# Mutating a nanobody against a Nostocaceae KGK family protein

Target sequence: MKNKCILLDCVDDVVLFEKDTYKISRLRELLIQQFIKKWRQEIRTYKTQLTNDSVGSLFANISAGDESIPFSEVKLNAVKDCQVLKADGRGWQKGKLEIQIFIYPNINERNNLVIEFYPYEPI

Starting nanobody (VHH): EVQLAESGGGLVEPGGSLRLSCAASGRTSEIYEMGWGRQAPGKQRELVATITNDGSTNYVDSVKGRFTISRDNAKNTVYLQMNSLKPEDTAVYYCNAVSIYGGYEWLFSWGQGTQVTVSS

Modelled complex:
Amino acid sequence: MKNKCILLDCVDDVVLFEKDTYKISRLRELLIQQFIKKWRQEIRTYKTQLTNDSVGSLFANISAGDESIPFSEVKLNAVKDCQVLKADGRGWQKGKLEIQIFIYPNINERNNLVIEFYPYEPI
Amino acid sequence: EVQLAESGGGLVEPGGSLRLSCAASGRTSEIYEMGWGRQAPGKQRELVATITNDGSTNYVDSVKGRFTISRDNAKNTVYLQMNSLKPEDTAVYYCNAVSIYGGYEWLFSWGQGTQVTVSS
Repeated sequence: MKNKCILLDCVDDVVLFEKDTYKISRLRELLIQQFIKKWRQEIRTYKTQLTNDSVGSLFANISAGDESIPFSEVKLNAVKDCQVLKADGRGWQKGKLEIQIFIYPNINERNNLVIEFYPYEPI
Repeated sequence: EVQLAESGGGLVEPGGSLRLSCAASGRTSEIYEMGWGRQAPGKQRELVATITNDGSTNYVDSVKGRFTISRDNAKNTVYLQMNSLKPEDTAVYYCNAVSIYGGYEWLFSWGQGTQVTVSS
């Protein structure tokens, strides 16, 4: 990858997916809120409907026999085609948006969202 | 970061009411959402009710219509009004906050908990 744009610092940057446009700050907000909602979503089993486990609790650890091995980091990665309009006069640039979510379920670290743009054409 | 202090737990008869309070202190300006979870003996902690900074609320089905979450932004305090209490509501109730920093980072915070016991 030749270039990345840290869209987090560009207040006037706009991202277009097929039909919808977003200011980058609004897109971050929506993604974080949607992730929190999914992470906290209740898990139900067919038999009980009484389970109180959340999606996030599944990623606290993994078992190996009698050992419980806690996860220190959970990473989610997504890529989506988009266009970006920067306030530099070049117009819309086609490329891909990479969205990375980092979660630290067992340590007191801030979870974070990283959004990078990779143009298809070199600048 | 954020410290959370719960109060208002106790022993109550079935059908009774309690009001829980949670005061947030420390770095409170970044709090996006506050809420309540509970943990019954032998079970994992579950979220019960949440309220965002814009006033949107969410409830687990088992408490809808009986529990009401509310927020006093001036005091950085969230309340859980619990009505029509049932023995199955017996649990340690934990205050929760989600802080969002700079639009890129977030942290889940939990309090120490307050016991609610519903028994005749």

The site on this KGK family protein combines a helical face (I32, Q33, F35, I36, R40), strand residues (I101, I103, N111 to L113) and loops carrying E42, R44, N52 and R110. Nanobody numbering is sequential, not Kabat or IMGT. All structures and binding changes here are computed by a model, not measured. Each trial mutates the baseline, the best design so far.

## CDR1 and the target helix

The first trial is Y32F. The binder's Y32 rests against target Q33. Carrying Y32F, the binder is predicted to be about unchanged in binding. The phenylalanine still touches Q33, so the hydroxyl probably adds little. The baseline keeps tyrosine.

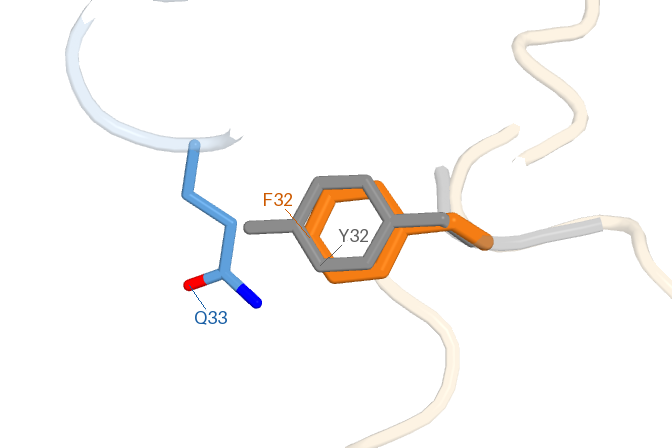
Y32F beside target Q33, with the old side chain gray, the new one orange and target residues blue. These views use one predicted model apiece and draw its polar contacts as dashes; the text counts only contacts that most of the models share.

## CDR3 position 108

F108R replaces a ring lying against target W39 and R40. It leaves the nanobody a stronger predicted binder and becomes the baseline. The arginine only grazes target I36 and R40, so the gain may be indirect. R40 loses its hydrogen bond to binder N96 and settles against binder E33 and T50. Binder D61 also gains a backbone hydrogen bond to target E42, while binder E105 loses contact with target N112.

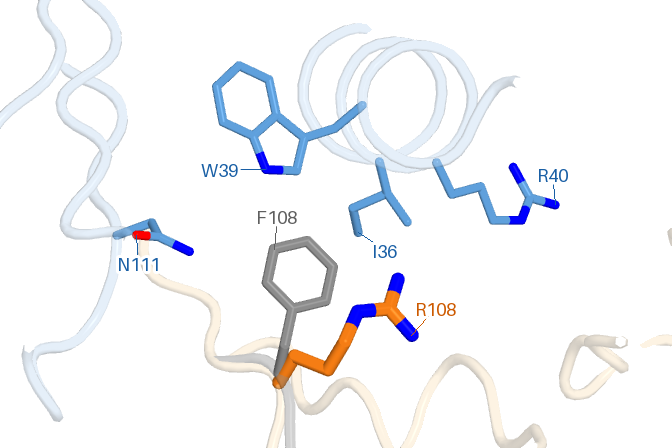
F108R with target I36, W39, R40 and N111.

R108Q swaps that lightly touching arginine for a neutral amide. Predicted affinity decreases, so arginine stays. Both the glutamine and binder N96 hydrogen-bond to target R40, but R40 loses its packing against binder T50. How R40 sits may matter more than added hydrogen bonds.

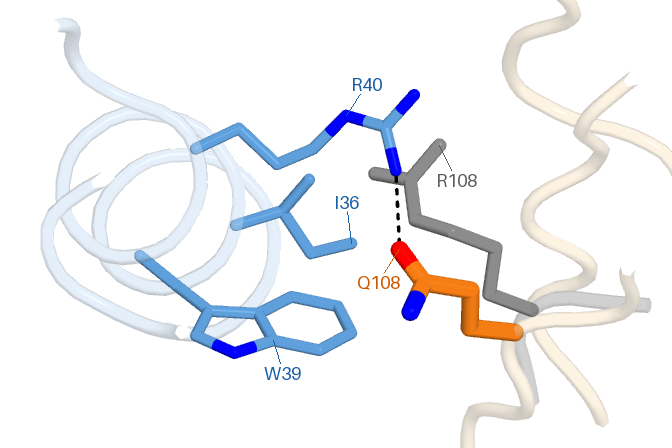
R108Q with target I36, W39 and R40.

R108P puts a rigid ring in the same spot near target I36 and R40. Bearing it, the binder is expected to bind less strongly, and the mutation is dropped. Proline just brushes target N111, and R40 no longer packs against binder E33 or T50, again suggesting that position 108 influences how R40 is held.

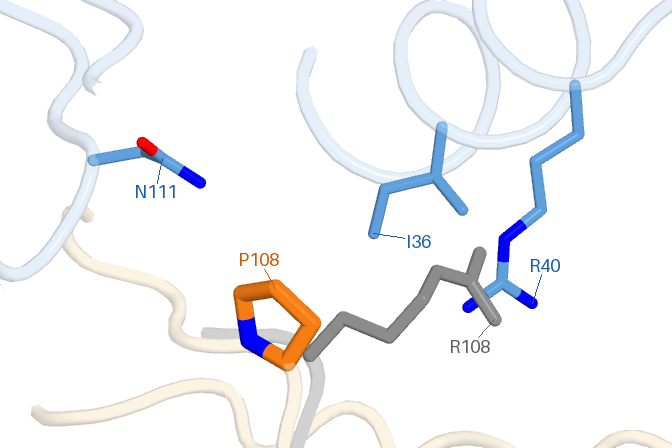
R108P with target I36, R40 and N111.

## Between the target's helix and strands

W106F changes a CDR3 tryptophan nestled among target I32, F35, I36, I101, I103 and N111 to L113, with backbone hydrogen bonding to N111. This one sharply impairs predicted binding and is set aside. The model cannot place the variant reliably, so there are no new contacts to read. A smaller ring probably underfills this hydrophobic pocket.

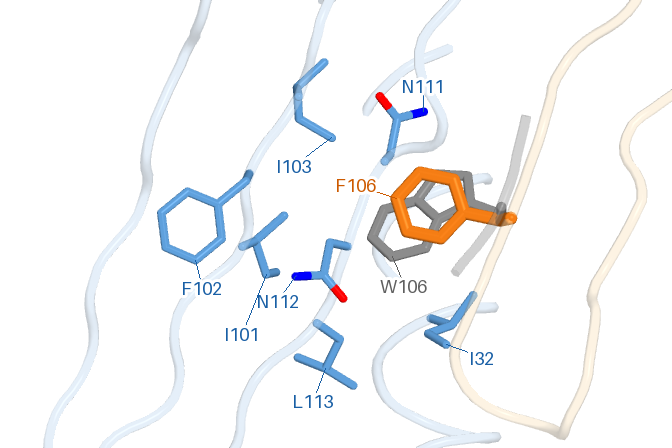
W106F overlaid on the baseline's pose, with target I32, I101, F102, I103 and N111 to L113.

## Around target R40

E33Q neutralizes a CDR1 glutamate that lies against target R40 and forms a salt bridge with it. Binding-wise, the variant is predicted to be heavily impaired, so glutamate stays. No dependable pose emerges. Since glutamine is nearly the same size, the lost charge is the likely cause.

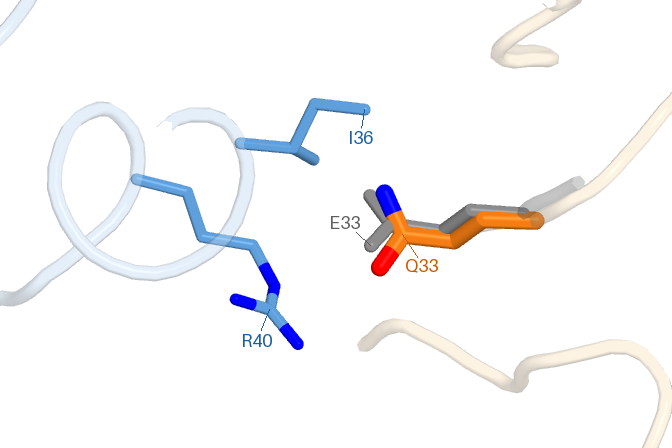
E33Q overlaid on the baseline's pose, with target I36 and R40.

T50V alters a CDR2 threonine that both touches and hydrogen-bonds to target R40. With it, modelled binding improves, and the baseline becomes F108R/T50V. Valine keeps the packing without the hydrogen bond. Arginine has a long hydrocarbon stem, and with binder E33 already pairing its charge, a small nonpolar neighbor may suit it better.

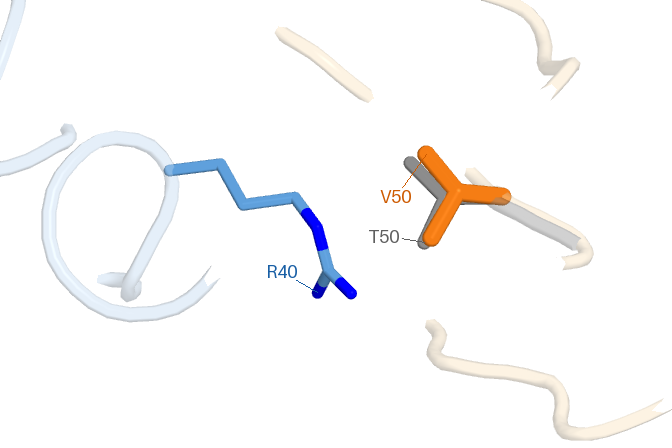
T50V beside target R40.

## CDR3 and CDR1 along the helix

G103F adds a ring where the binder's glycine only skims target R28 and I32. It leaves an about equally good predicted binder and is not kept. The phenylalanine reaches target S25, R28 and E29, with a backbone hydrogen bond to R28. Why these extra contacts bring no gain is unclear.

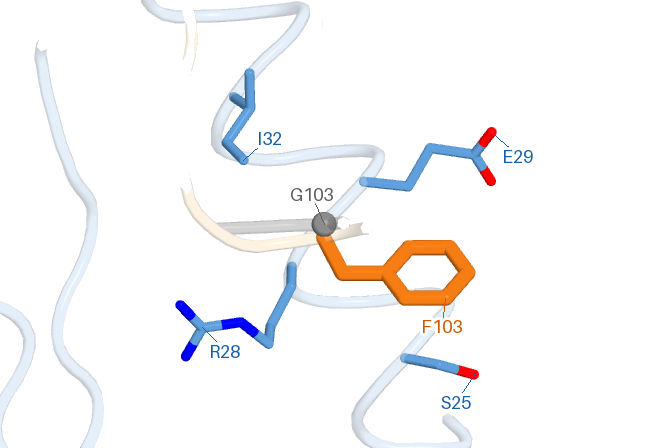
G103F with target S25, R28, E29 and I32.

W106N puts a small polar residue in place of the tryptophan in the target's hydrophobic pocket. Computed affinity falls steeply, and the baseline stands. The binder adopts a different pose, with the asparagine only faintly contacting target R40. That fits the tryptophan acting as an anchor.

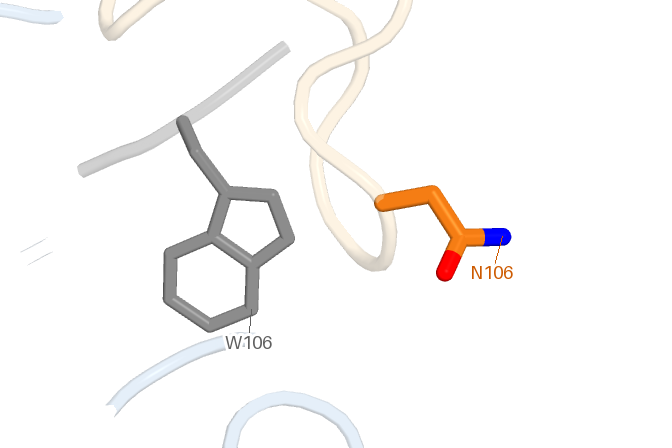
W106N with the baseline binder overlaid on the variant's pose and no target residues drawn.

Y32Q removes the CDR1 ring, which in this baseline lies against target Q33 and I36. The substituted binder is predicted to bind far less strongly, so tyrosine remains. The pose is too uncertain to interpret, but since phenylalanine is tolerated, a broad aromatic face seems to be what this stretch of helix needs.

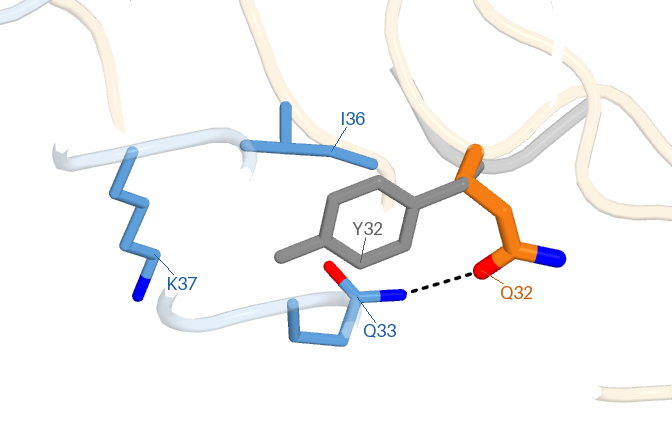
Y32Q with target Q33, I36 and K37.

## CDR3 near target R110 and N111

L107Q changes a binder leucine resting on target R110. It hardly moves predicted binding, and the baseline keeps leucine. Glutamine preserves the R110 contact and adds a hydrogen bond to target N108. Perhaps that bond merely replaces one with water.

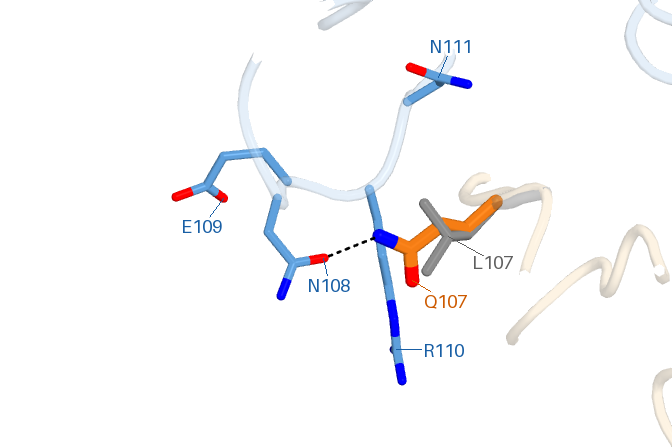
L107Q with target N108, E109, R110 and N111.

W106F comes up again, now with V50 in the binder and the tryptophan still in its pocket beside target N111. Predicted binding is severely impaired, again without a trustworthy pose, and the variant is dropped. The gain at position 50 apparently cannot make up for a smaller ring here.

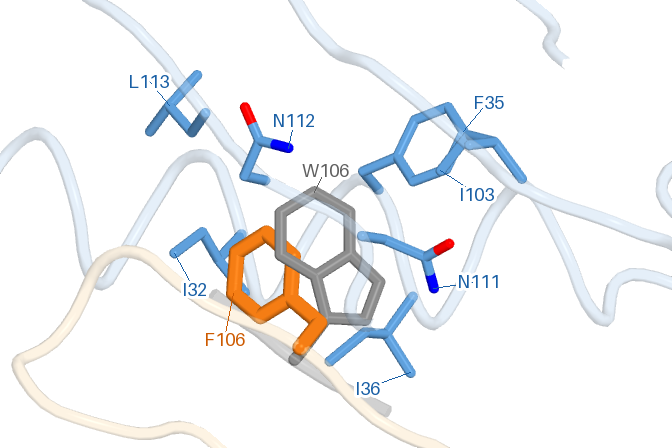
W106F overlaid on the baseline's pose, with target I32, F35, I36, I103 and N111 to L113.

## Target R40 and the neighboring pocket

R108F restores the binder's original residue, removing a positive charge that sits close to target R40. Carrying it, the binder is much worse in predicted binding, so arginine stays. The ring returns to target W39 and R40, and binder N96 again hydrogen-bonds to R40. However, R40 loses its packing with binder E33 and V50, and the bond from binder D61 to target E42 disappears. Arginine's indirect benefit seems to outweigh any repulsion.

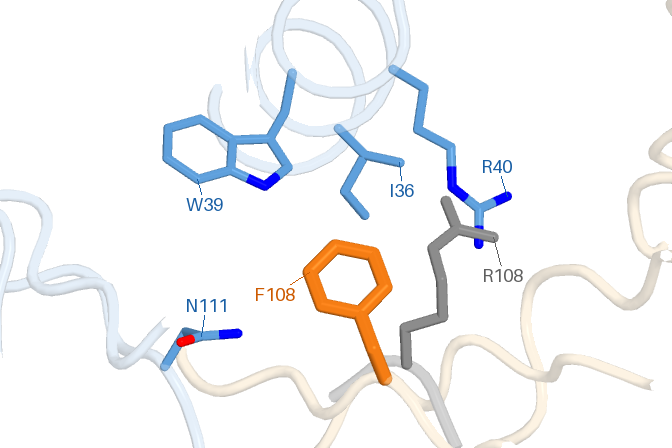
R108F with target I36, W39, R40 and N111.

V50H replaces the binder valine lying against target R40. It leaves a weaker predicted binder and is not adopted. Histidine still touches R40, so the contacts alone don't explain the drop. It is bulkier and more polar, which fits a preference for something compact and nonpolar.

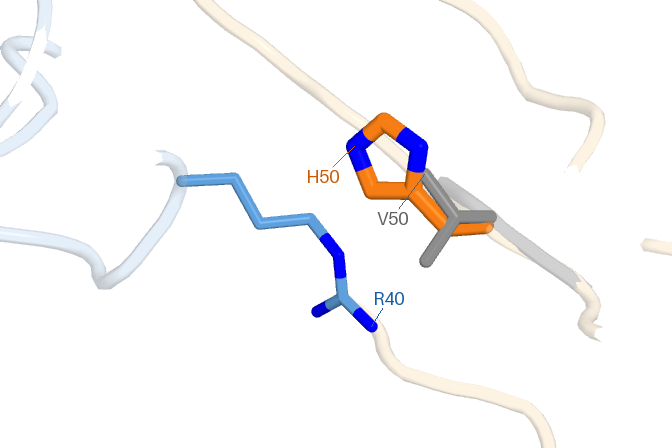
V50H beside target R40.

W106H offers the target's hydrophobic pocket a small, polar aromatic ring instead of tryptophan. Predicted affinity drops far below the baseline, which stands. The model finds no convincing placement. Like phenylalanine and asparagine, histidine probably lacks the bulk to fill the space.

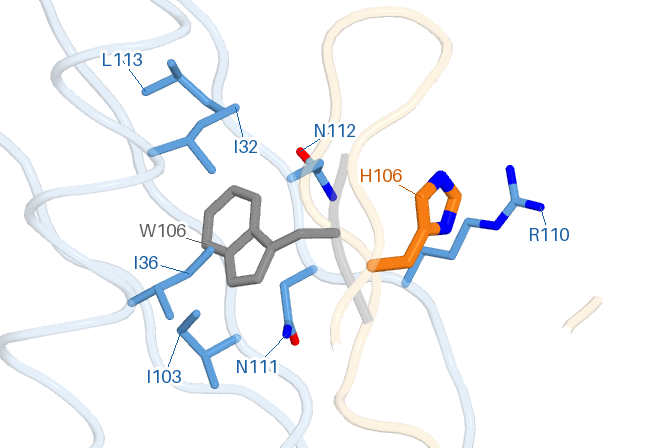
W106H overlaid on the baseline's pose, with target I32, I36, I103 and R110 to L113.

## What this target wants

The best design overall is F108R/T50V, predicted to bind far better than the start, with moderate confidence in its modelled interface.

Final sequence: EVQLAESGGGLVEPGGSLRLSCAASGRTSEIYEMGWGRQAPGKQRELVAVITNDGSTNYVDSVKGRFTISRDNAKNTVYLQMNSLKPEDTAVYYCNAVSIYGGYEWLRSWGQGTQVTVSS

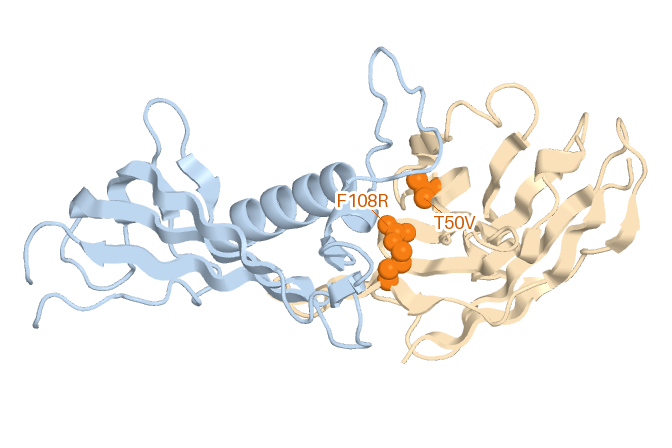
The final complex, with the target pale blue, the binder pale orange and the F108R and T50V side chains as orange spheres.

The predictions favor tryptophan at binder position 106, filling the pocket between the target's helix and strands, and an aromatic ring at binder position 32 against target Q33 and I36. Around target R40, they favor a negative charge at binder position 33, a compact nonpolar side chain at 50 and arginine at 108. Among the alternatives tried at 108, each costs R40 its packing against position 50.

Binder positions 103 and 107 tolerate the changes tried, but their extra contacts bring no predicted gain. The predictions argue against shrinking W106, neutralizing E33, removing the ring at 32 or putting histidine at 50. They also caution against removing R108 just because a like charge sits nearby.